Antibody Fv variants against Thermotoga maritima CheY

Target, chemotaxis protein CheY: MGKRVLIVDDAAFMRMMLKDIITKAGYEVAGEATNGREAVEKYKELKPDIVTMDITMPEMNGIDAIKEIMKIDPNAKIIVCSAMGQQAMVIEAIKAGAKDFIVKPFQPSRVVEALNKVSK

Starting Fv: VH: QVQLVQSGAEVKKPGASVKVSCKGSGYTFTVKFLHWVRQAPGQRLEWIGEIEPKSGSTYYNQKFKGRVTLTVDISASTAYMELSSLRSEDTAVYYCARLFFDLDLGVALDVWGQGTLVTVSS VL: DVVMTQSPLSLPVTPGEPASISCRSSQSADPFYPYRYPNWYLQKPGQSPQLLIYGASNRASGVPDRFSGSGSGTDFTLKISRVEAEDVGVYYCMQRFDNHITFGQGTKVEIK

Folding the sequences together gives this model.
């Protein structure tokens, strides 16, 4: 089972929450990124199995990063992190290649379910 | 024993900057967030911001964004708060505090520095 | 932004009597998010704040049994079953909501 996760969010507290959920669920934190550009760089460097990609970051930074990662690896497993009420942005991210989404504030069981789903 | 030890009191003129240090000991410095909180005379506690030492990532109270910079020196296990363009209303005791986090138990500022008085007067 | 409102703001007490401090949040601490449950801090005269209660009801290490916290949703309470002279100071509730930390106004507890 692919268990290495790259976490992308500009808010360090959100990354800390995801790290706790991920490690308690038996996944490994491969690395972290604080913006879309760093996420693309870290994807190439770390070759993670899964990416959690925040799209609530300023501008369209996360969706652009999804597009770039999908160019690099068409099989990338990307879970979108969104806020409530961002259905249009979630749809855009899915069209860009994301496989699933989770909503802030995070429910641990839903995050684990999304991780298990994309890892098969 | 976990400790946060802060630099000494400062007296500044309006328009100057101040940089307060906070040295952590008794724990692995990089695994815990550090927060900065201030208290003006007779006022409530006011959150300034947080820093994750490992990444250098910061998040600021919007009130201070543009005037505050949080940094760390991992090799010295020391965090810094720099506040610029000081005004008389910035006179306060400035605290650093360590974040305890557990998803199931909650979040808290479990260890506090002794505080650093910064006085801004003409 | 989340607002934390404490009452009372001043609480004169007689040693040996109970005391109760309430804290109301402008936003619910939904049971799915224990990290949003408020903390309670005591700032004794001339000292740094010290953690008393985290997660609404858990006593921090070394905190006497006479301190207890309770509440859910938007309403939280700190109780001191029998106030001692060493309990004087200002009590703050605090909540973290997403990326923001907010403190209440403080409740000054003093011996009358």
């Amino acid at each position: 089972m692919g268990k290495r996760v790259l976490i992308v969010d500009d808010a360090a507290f959100m990354r800390m929450m995801l790290k706790d959920i991920i490690t308690k669920a038996g996944y490994e934190v491969a690395g972290e990124a604080t913006n879309g550009r760093e996420a693309v760089e870290k994807y190439k460097e770390l070759k993670p199995d899964i990416v959690t990609m925040d799209i609530t970051m300023p501008e369209m930074n996360g969706i652009d990063a999804i597009k770039e990662i999908m160019k690099i690896d068409p099989n990338a497993k990307i879970i979108v992190c969104s806020a409530m009420g961002q259905q249009a942005m979630v749809i855009e991210a899915i069209k860009a290649g994301a496989k699933d989404f989770i909503v802030k504030p995070f429910q641990p069981s839903r995050v684990v379910e999304a991780l298990n789903k994309v890892s098969k | 024993q976990v400790q946060l030890v802060q630099s000494g009191a400062e007296v500044k003129k309006p328009g100057a900057s101040v940089k307060v240090s906070c040295k952590g000991s008794g724990y692995t410095f990089t695994v815990k967030f550090l927060h900065w909180v201030r208290q003006a005379p007779g006022q409530r506690l006011e959150w300034i911001g947080e820093i994750e030492p490992k990444s250098g990532s910061t998040y600021y109270n919007q009130k201070f964004k543009g005037r505050v910079t949080l940094t760390v020196d991992i090799s010295a296990s020391t965090a810094y708060m720099e506040l610029s363009s000081l005004r008389s209303e910035d006179t306060a005791v400035y605290y650093c505090a360590r974040l305890f986090f557990d998803l199931d138990l909650g979040v808290a500022l479990d260890v506090w520095g002794q505080g650093t008085l910064v006085t801004v007067s003409s | 932004d989340v607002v934390m409102t404490q009452s009372p703001l001043s609480l004169p007490v007689t040693p040996g009597e109970p005391a109760s401090i309430s804290c109301r949040s402008s936003q619910s601490a939904d049971p799915f998010y224990p990290y949003r449950y408020p903390n309670w801090y005591l700032q004794k005269p001339g000292q740094s704040p010290q953690l008393l209660i985290y997660g609404a009801s858990n006593r921090a290490s070394g905190v006497p049994d006479r301190f207890s916290g309770s509440g859910s949703g938007t309403d939280f309470t700190l109780k001191i079953s029998r106030v001692e002279a060493e309990d004087v100071g200002v009590y703050y509730c605090m909540q973290r909501f997403d990326n923001h930390i907010t403190f209440g106004q403080g409740t000054k507890v003093e011996i009358k």

The site on CheY centred on a helix with exposed hydrophobic residues A12, F13, M14, M16 and M17. Charged R15, K19, D20 and K24 flanked them, and P105 to P108 lay alongside. Target residues have no prefix here, while H: and L: mark the binder's heavy and light chains. Each chain is numbered sequentially, not by an antibody scheme. Nothing here was measured; every structure and outcome is a prediction. Each mutant was made from, and compared with, the best design so far, called the reference.

H:E50M replaced a CDR-H2 glutamate that only grazed F13. With this edit, predicted binding was far looser. The mutant had no reliable pose. So slight a contact does not explain the loss, though the glutamate may have supported neighbouring loops.

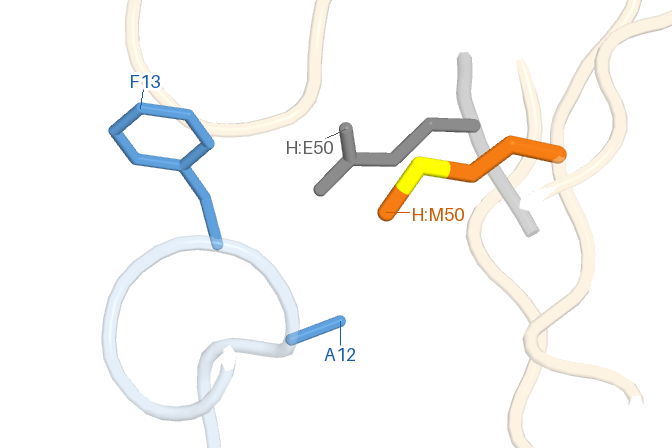
H:E50M near A12 and F13, with the old side chain gray, the new one orange and target residues blue. These views use one predicted model apiece and draw its polar contacts as dashes; a bond that most other predictions lack is treated as absent in the text.

L:D98F changed a CDR-L3 aspartate that rested against M14. The prediction was for much weaker binding than the reference. The complex could not be modelled with confidence. A phenyl ring might suit methionine in principle, but perhaps it was too bulky here, or the loop needed the aspartate.

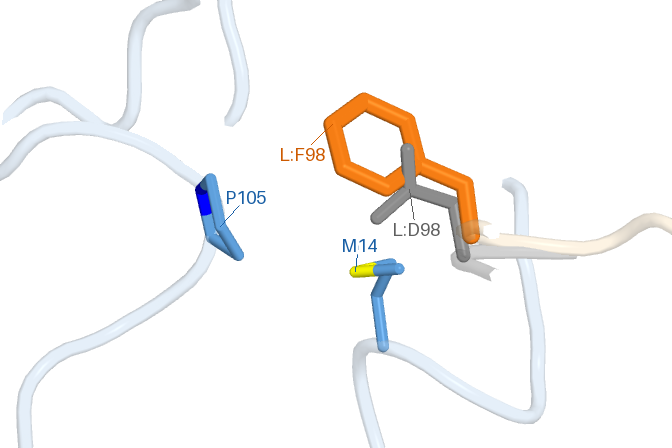
L:D98F beside M14 and P105.

L:R96M and L:D98I altered the CDR-L3 residues touching F13 and M14, respectively. The modelled effect was a large impairment, with no dependable pose. The edits were not separated, but both hydrophobic replacements for L:D98 had now appeared in poor mutants, suggesting that a small polar residue suited it.

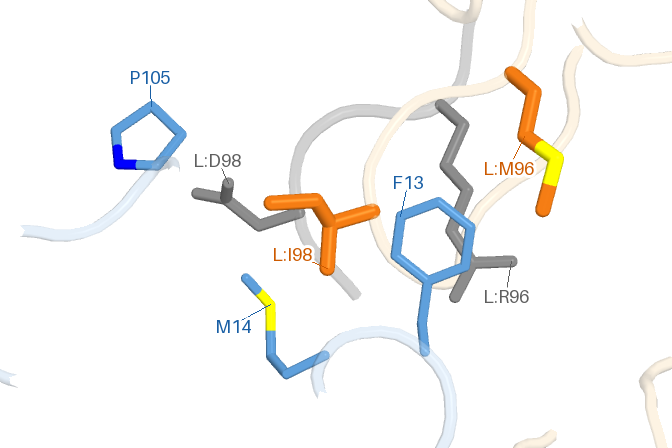
L:R96M and L:D98I with F13, M14 and P105.

L:N99E replaced a CDR-L3 asparagine in marginal contact with A11, F13 and M14. In the model, this mutant seemed to bind slightly more strongly, and it became the reference. The glutamate lay against M14, probably because its extra methylene gave it more reach.

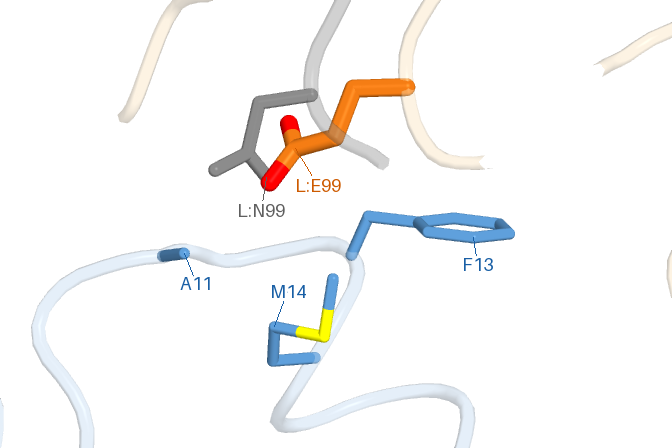
L:N99E beside A11, F13 and M14.

H:S57W, H:L99Y and H:L103I came together. In CDR-H2, H:S57 had brushed D10, A12 and R15. In CDR-H3, H:L99 had touched M16, while H:L103 met D20, I21 and P108 and hydrogen-bonded to D20 through its backbone. The set was expected to leave binding about as it was, and was not kept. The tryptophan covered A11, A12 and F13, the tyrosine added F13, and the isoleucine added K24. However, H:F101 lost F13 and L:E99 lost M14, which may have offset those gains.

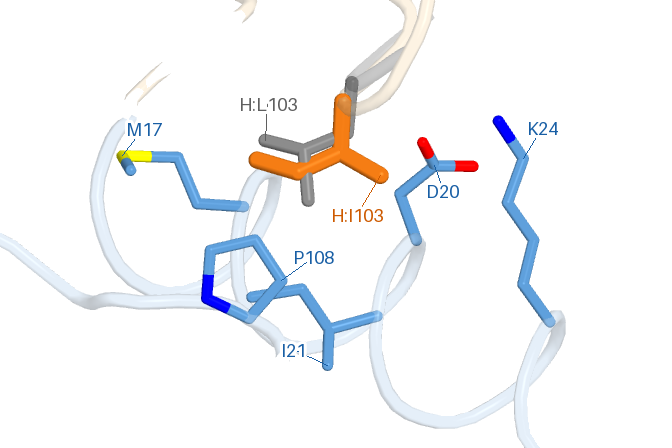
H:L103I among M17, D20, I21, K24 and P108.

H:F33I removed a CDR-H1 ring lying on A12, F13 and M16, and H:L103D changed the leucine beside D20, I21 and P108. Introducing both gave far looser predicted binding. No trustworthy pose emerged. An aspartate next to D20 would plausibly be repelled and would cover I21 poorly, though its share of the loss was not isolated.

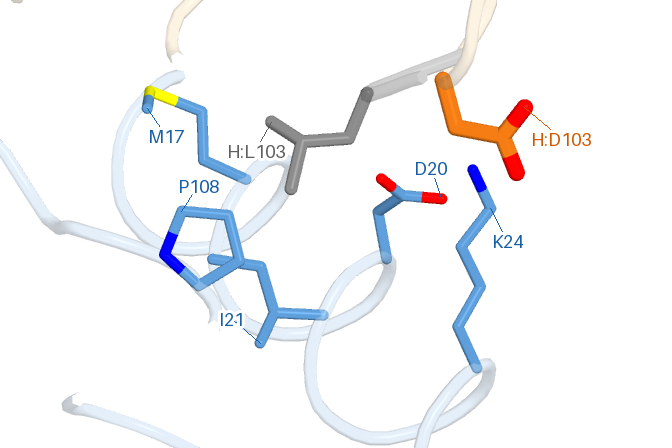
H:L103D among M17, D20, I21, K24 and P108.

H:E52K reversed the charge of a CDR-H2 residue that touched A12 and formed a salt bridge with R15, close to E32. With it, L:Y33M replaced a CDR-L1 tyrosine that lay along P105, F106 and Q107 and hydrogen-bonded to the P105 backbone. Computed binding was much weakened relative to the reference, and the placement was uncertain. Lysine facing R15, loss of the tyrosine's contacts, or both could have been responsible.

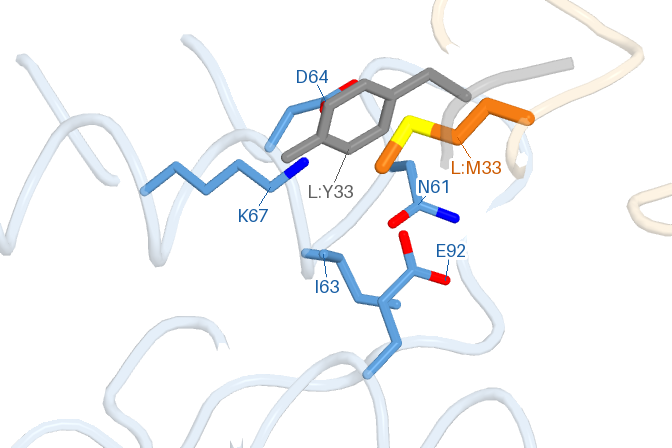
L:Y33M, with the old binder laid onto the new pose, near N61, I63, D64, K67 and E92.

H:V31D changed a CDR-H1 valine with no consistent target contact, and H:L99E changed the leucine against M16. The pair was a predicted improvement and became the reference. H:D31 likewise made no lasting contact, and H:E99 only skimmed M16. Elsewhere, L:D98 gained F13, while L:Y33 lost F106 and L:E99 lost M14. These contacts do not explain the gain, and neither edit can be credited alone.

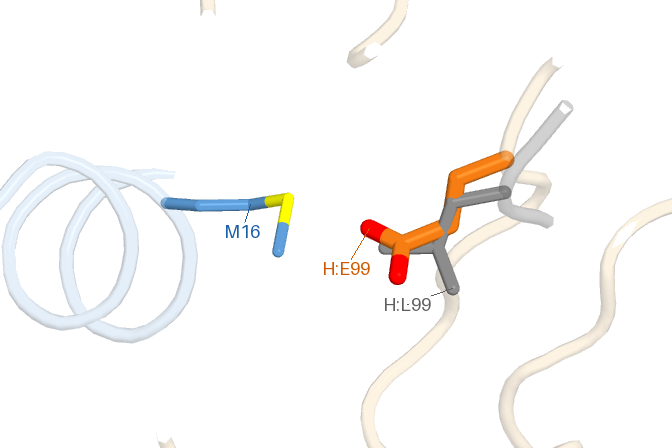
H:L99E beside M16.

H:F33V shrank the residue over A12, F13 and M16, while L:E99M replaced a glutamate that by then touched F13. This mutant appeared to bind more strongly in the prediction, and both edits were carried forward. The valine kept only M16, but the methionine spanned A11, F13 and M14. Its flexible, nonpolar side chain may have suited that patch well enough to outweigh losses elsewhere: the H:E52 salt bridge to K19, and the hydrogen bonds of H:S57 with R15 and H:L103 with D20.

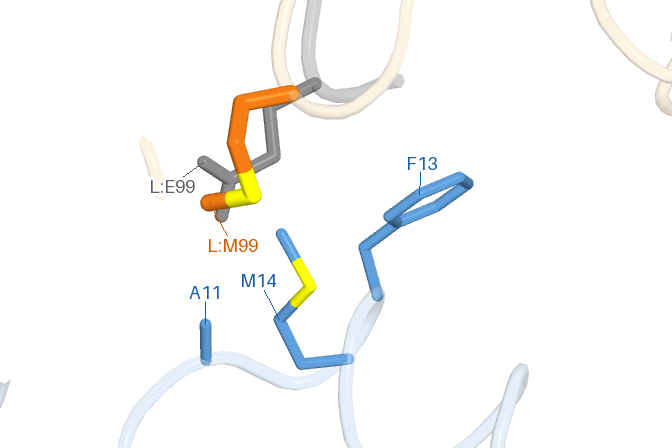
L:E99M beside A11, F13 and M14.

H:D104E lengthened a CDR-H3 aspartate that formed a salt bridge with K24. It was expected to weaken binding, though with some doubt, and the reference stayed. The glutamate kept the bridge and also leaned on K24. Other contacts shifted both ways, with H:S57 gaining a hydrogen bond to the D10 backbone and L:F32 reaching Q107, while L:M99 lost A11 and H:K54 approached the like-charged K19. The longer side chain may have nudged the Fv out of position.

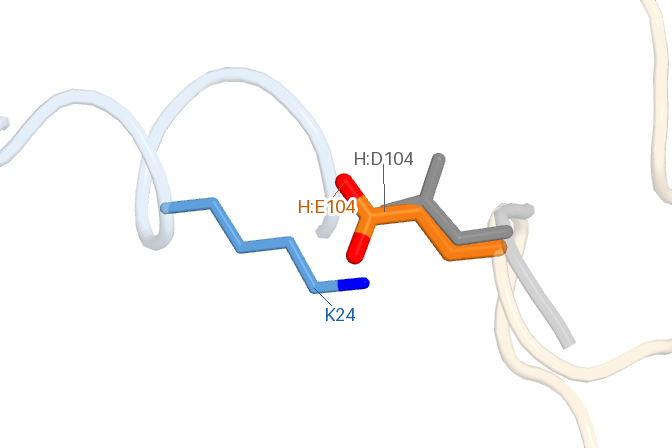
H:D104E beside K24.

H:E99T, H:L103V and L:M99E were combined. H:E99 had just reached M16, H:L103 had touched M17, D20 and I21, and L:M99 had covered A11, F13 and M14. With these edits, modelled binding was far looser. The threonine sat against M16, and the valine regained the backbone hydrogen bond to D20 but lacked M17. L:E99 held only M14. Among other shifts, H:V33 lost M16, L:Y35 lost F13 and L:Y33 lost its hydrogen bond to P105. Thinner coverage of the hydrophobic helix was a plausible cause, but no single edit could be blamed.

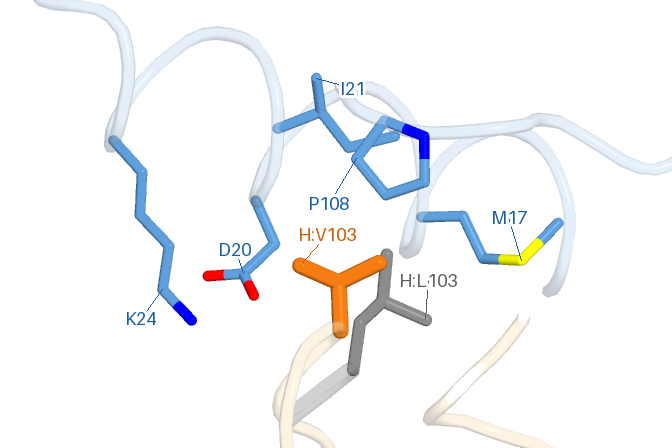
H:L103V among M17, D20, I21, K24 and P108.

H:L103E replaced the leucine on M17, D20 and I21, and L:R96V replaced the arginine on F13. The prediction put binding far below the reference, with no settled pose. Again an acid near D20 may have been repelled, and valine may have been too short to reach F13.

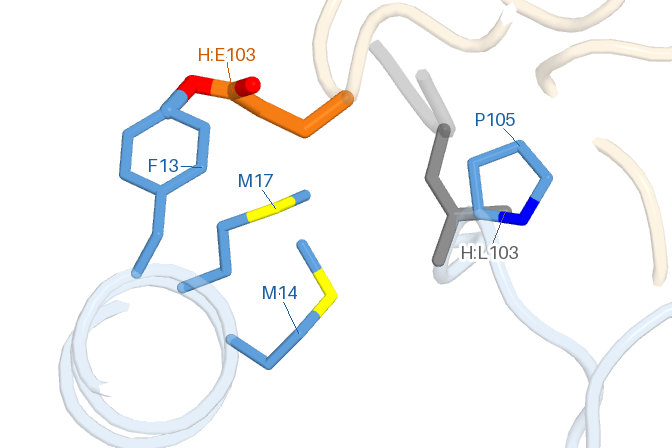
H:L103E, with the old binder laid onto the new pose, near F13, M14, M17 and P105.

L:Y35V and L:R96V shortened a CDR-L1 tyrosine touching F13 and M17 and the arginine against F13. Together they were a severe predicted impairment. The Fv could not be placed reliably, perhaps because two long side chains around F13 were lost at once.

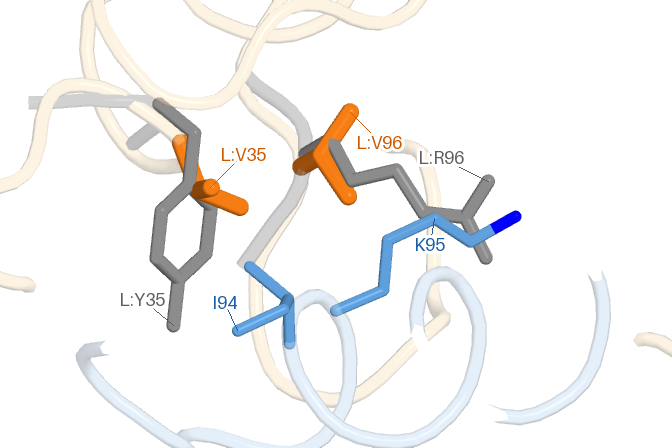
L:Y35V and L:R96V, with the old binder laid onto the new pose, near I94 and K95.

H:V33L, H:F101L and H:L103V exchanged nonpolar residues. H:V33 had touched M16; in CDR-H3, H:F101 had met F13, M16 and M17, and H:L103 had met M17, D20 and I21. The set was expected to improve binding, and it became the reference. All three positions kept their contacts. H:L33 added F13, H:L101 added D20, and H:V103 added P108 and the backbone hydrogen bond to D20. H:E99 also reached F13, and H:K54 formed a salt bridge with E32, although it neared K19. L:Y35 lost F13, and L:Y33 lost its bond to P105. Redistributing bulk probably seated the heavy chain better on the helix. Since H:L103V had also appeared in a poor mutant, the combination seemed to matter.

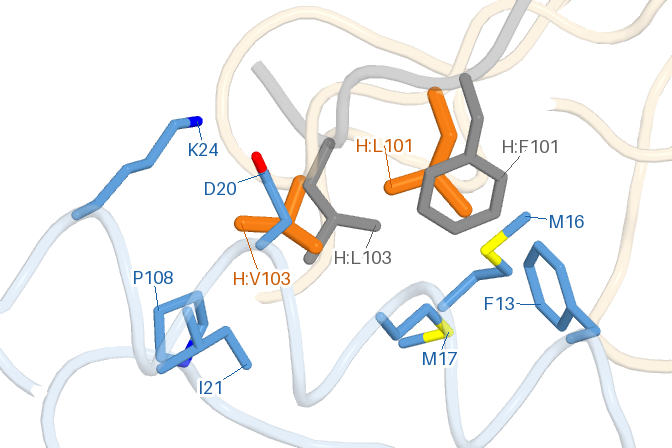
H:F101L and H:L103V with F13, M16, M17, D20, I21 and P108.

That mutant was the best overall, with far better predicted binding than the start and a confidently modelled interface. It differed from the start by H:V31D, H:F33L, H:L99E, H:F101L, H:L103V and L:N99M.

Final Fv: VH: QVQLVQSGAEVKKPGASVKVSCKGSGYTFTDKLLHWVRQAPGQRLEWIGEIEPKSGSTYYNQKFKGRVTLTVDISASTAYMELSSLRSEDTAVYYCAREFLDVDLGVALDVWGQGTLVTVSS VL: DVVMTQSPLSLPVTPGEPASISCRSSQSADPFYPYRYPNWYLQKPGQSPQLLIYGASNRASGVPDRFSGSGSGTDFTLKISRVEAEDVGVYYCMQRFDMHITFGQGTKVEIK

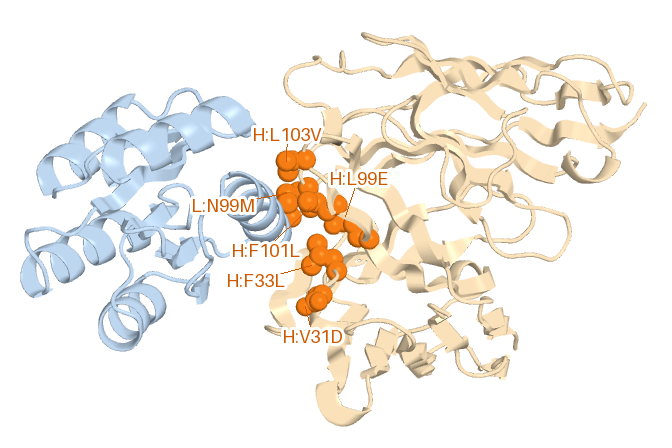
The whole final complex, with CheY pale blue, the Fv pale orange and side chains that differ from the start as orange spheres.

For this face of CheY, the predictions favored nonpolar coverage of the helix: leucines at H:33 and H:101 over F13 and M16, methionine at L:99 across A11, F13 and M14, and a branched aliphatic residue at H:103 against I21 and P108. They favored keeping L:R96 on F13, L:D98 on M14, L:Y35 on M17 and L:Y33 along P105 to Q107. At the rim, the preferred design paired opposite charges, with H:E52 at R15, H:K54 at E32, and H:D102 and H:D104 at K24.

The predictions argued against methionine at H:50, phenylalanine at L:98 and probably glutamate at H:104. On the evidence of combined edits only, they also disfavored an acid at H:103, lysine at H:52, and replacing L:R96 or either of those CDR-L1 tyrosines.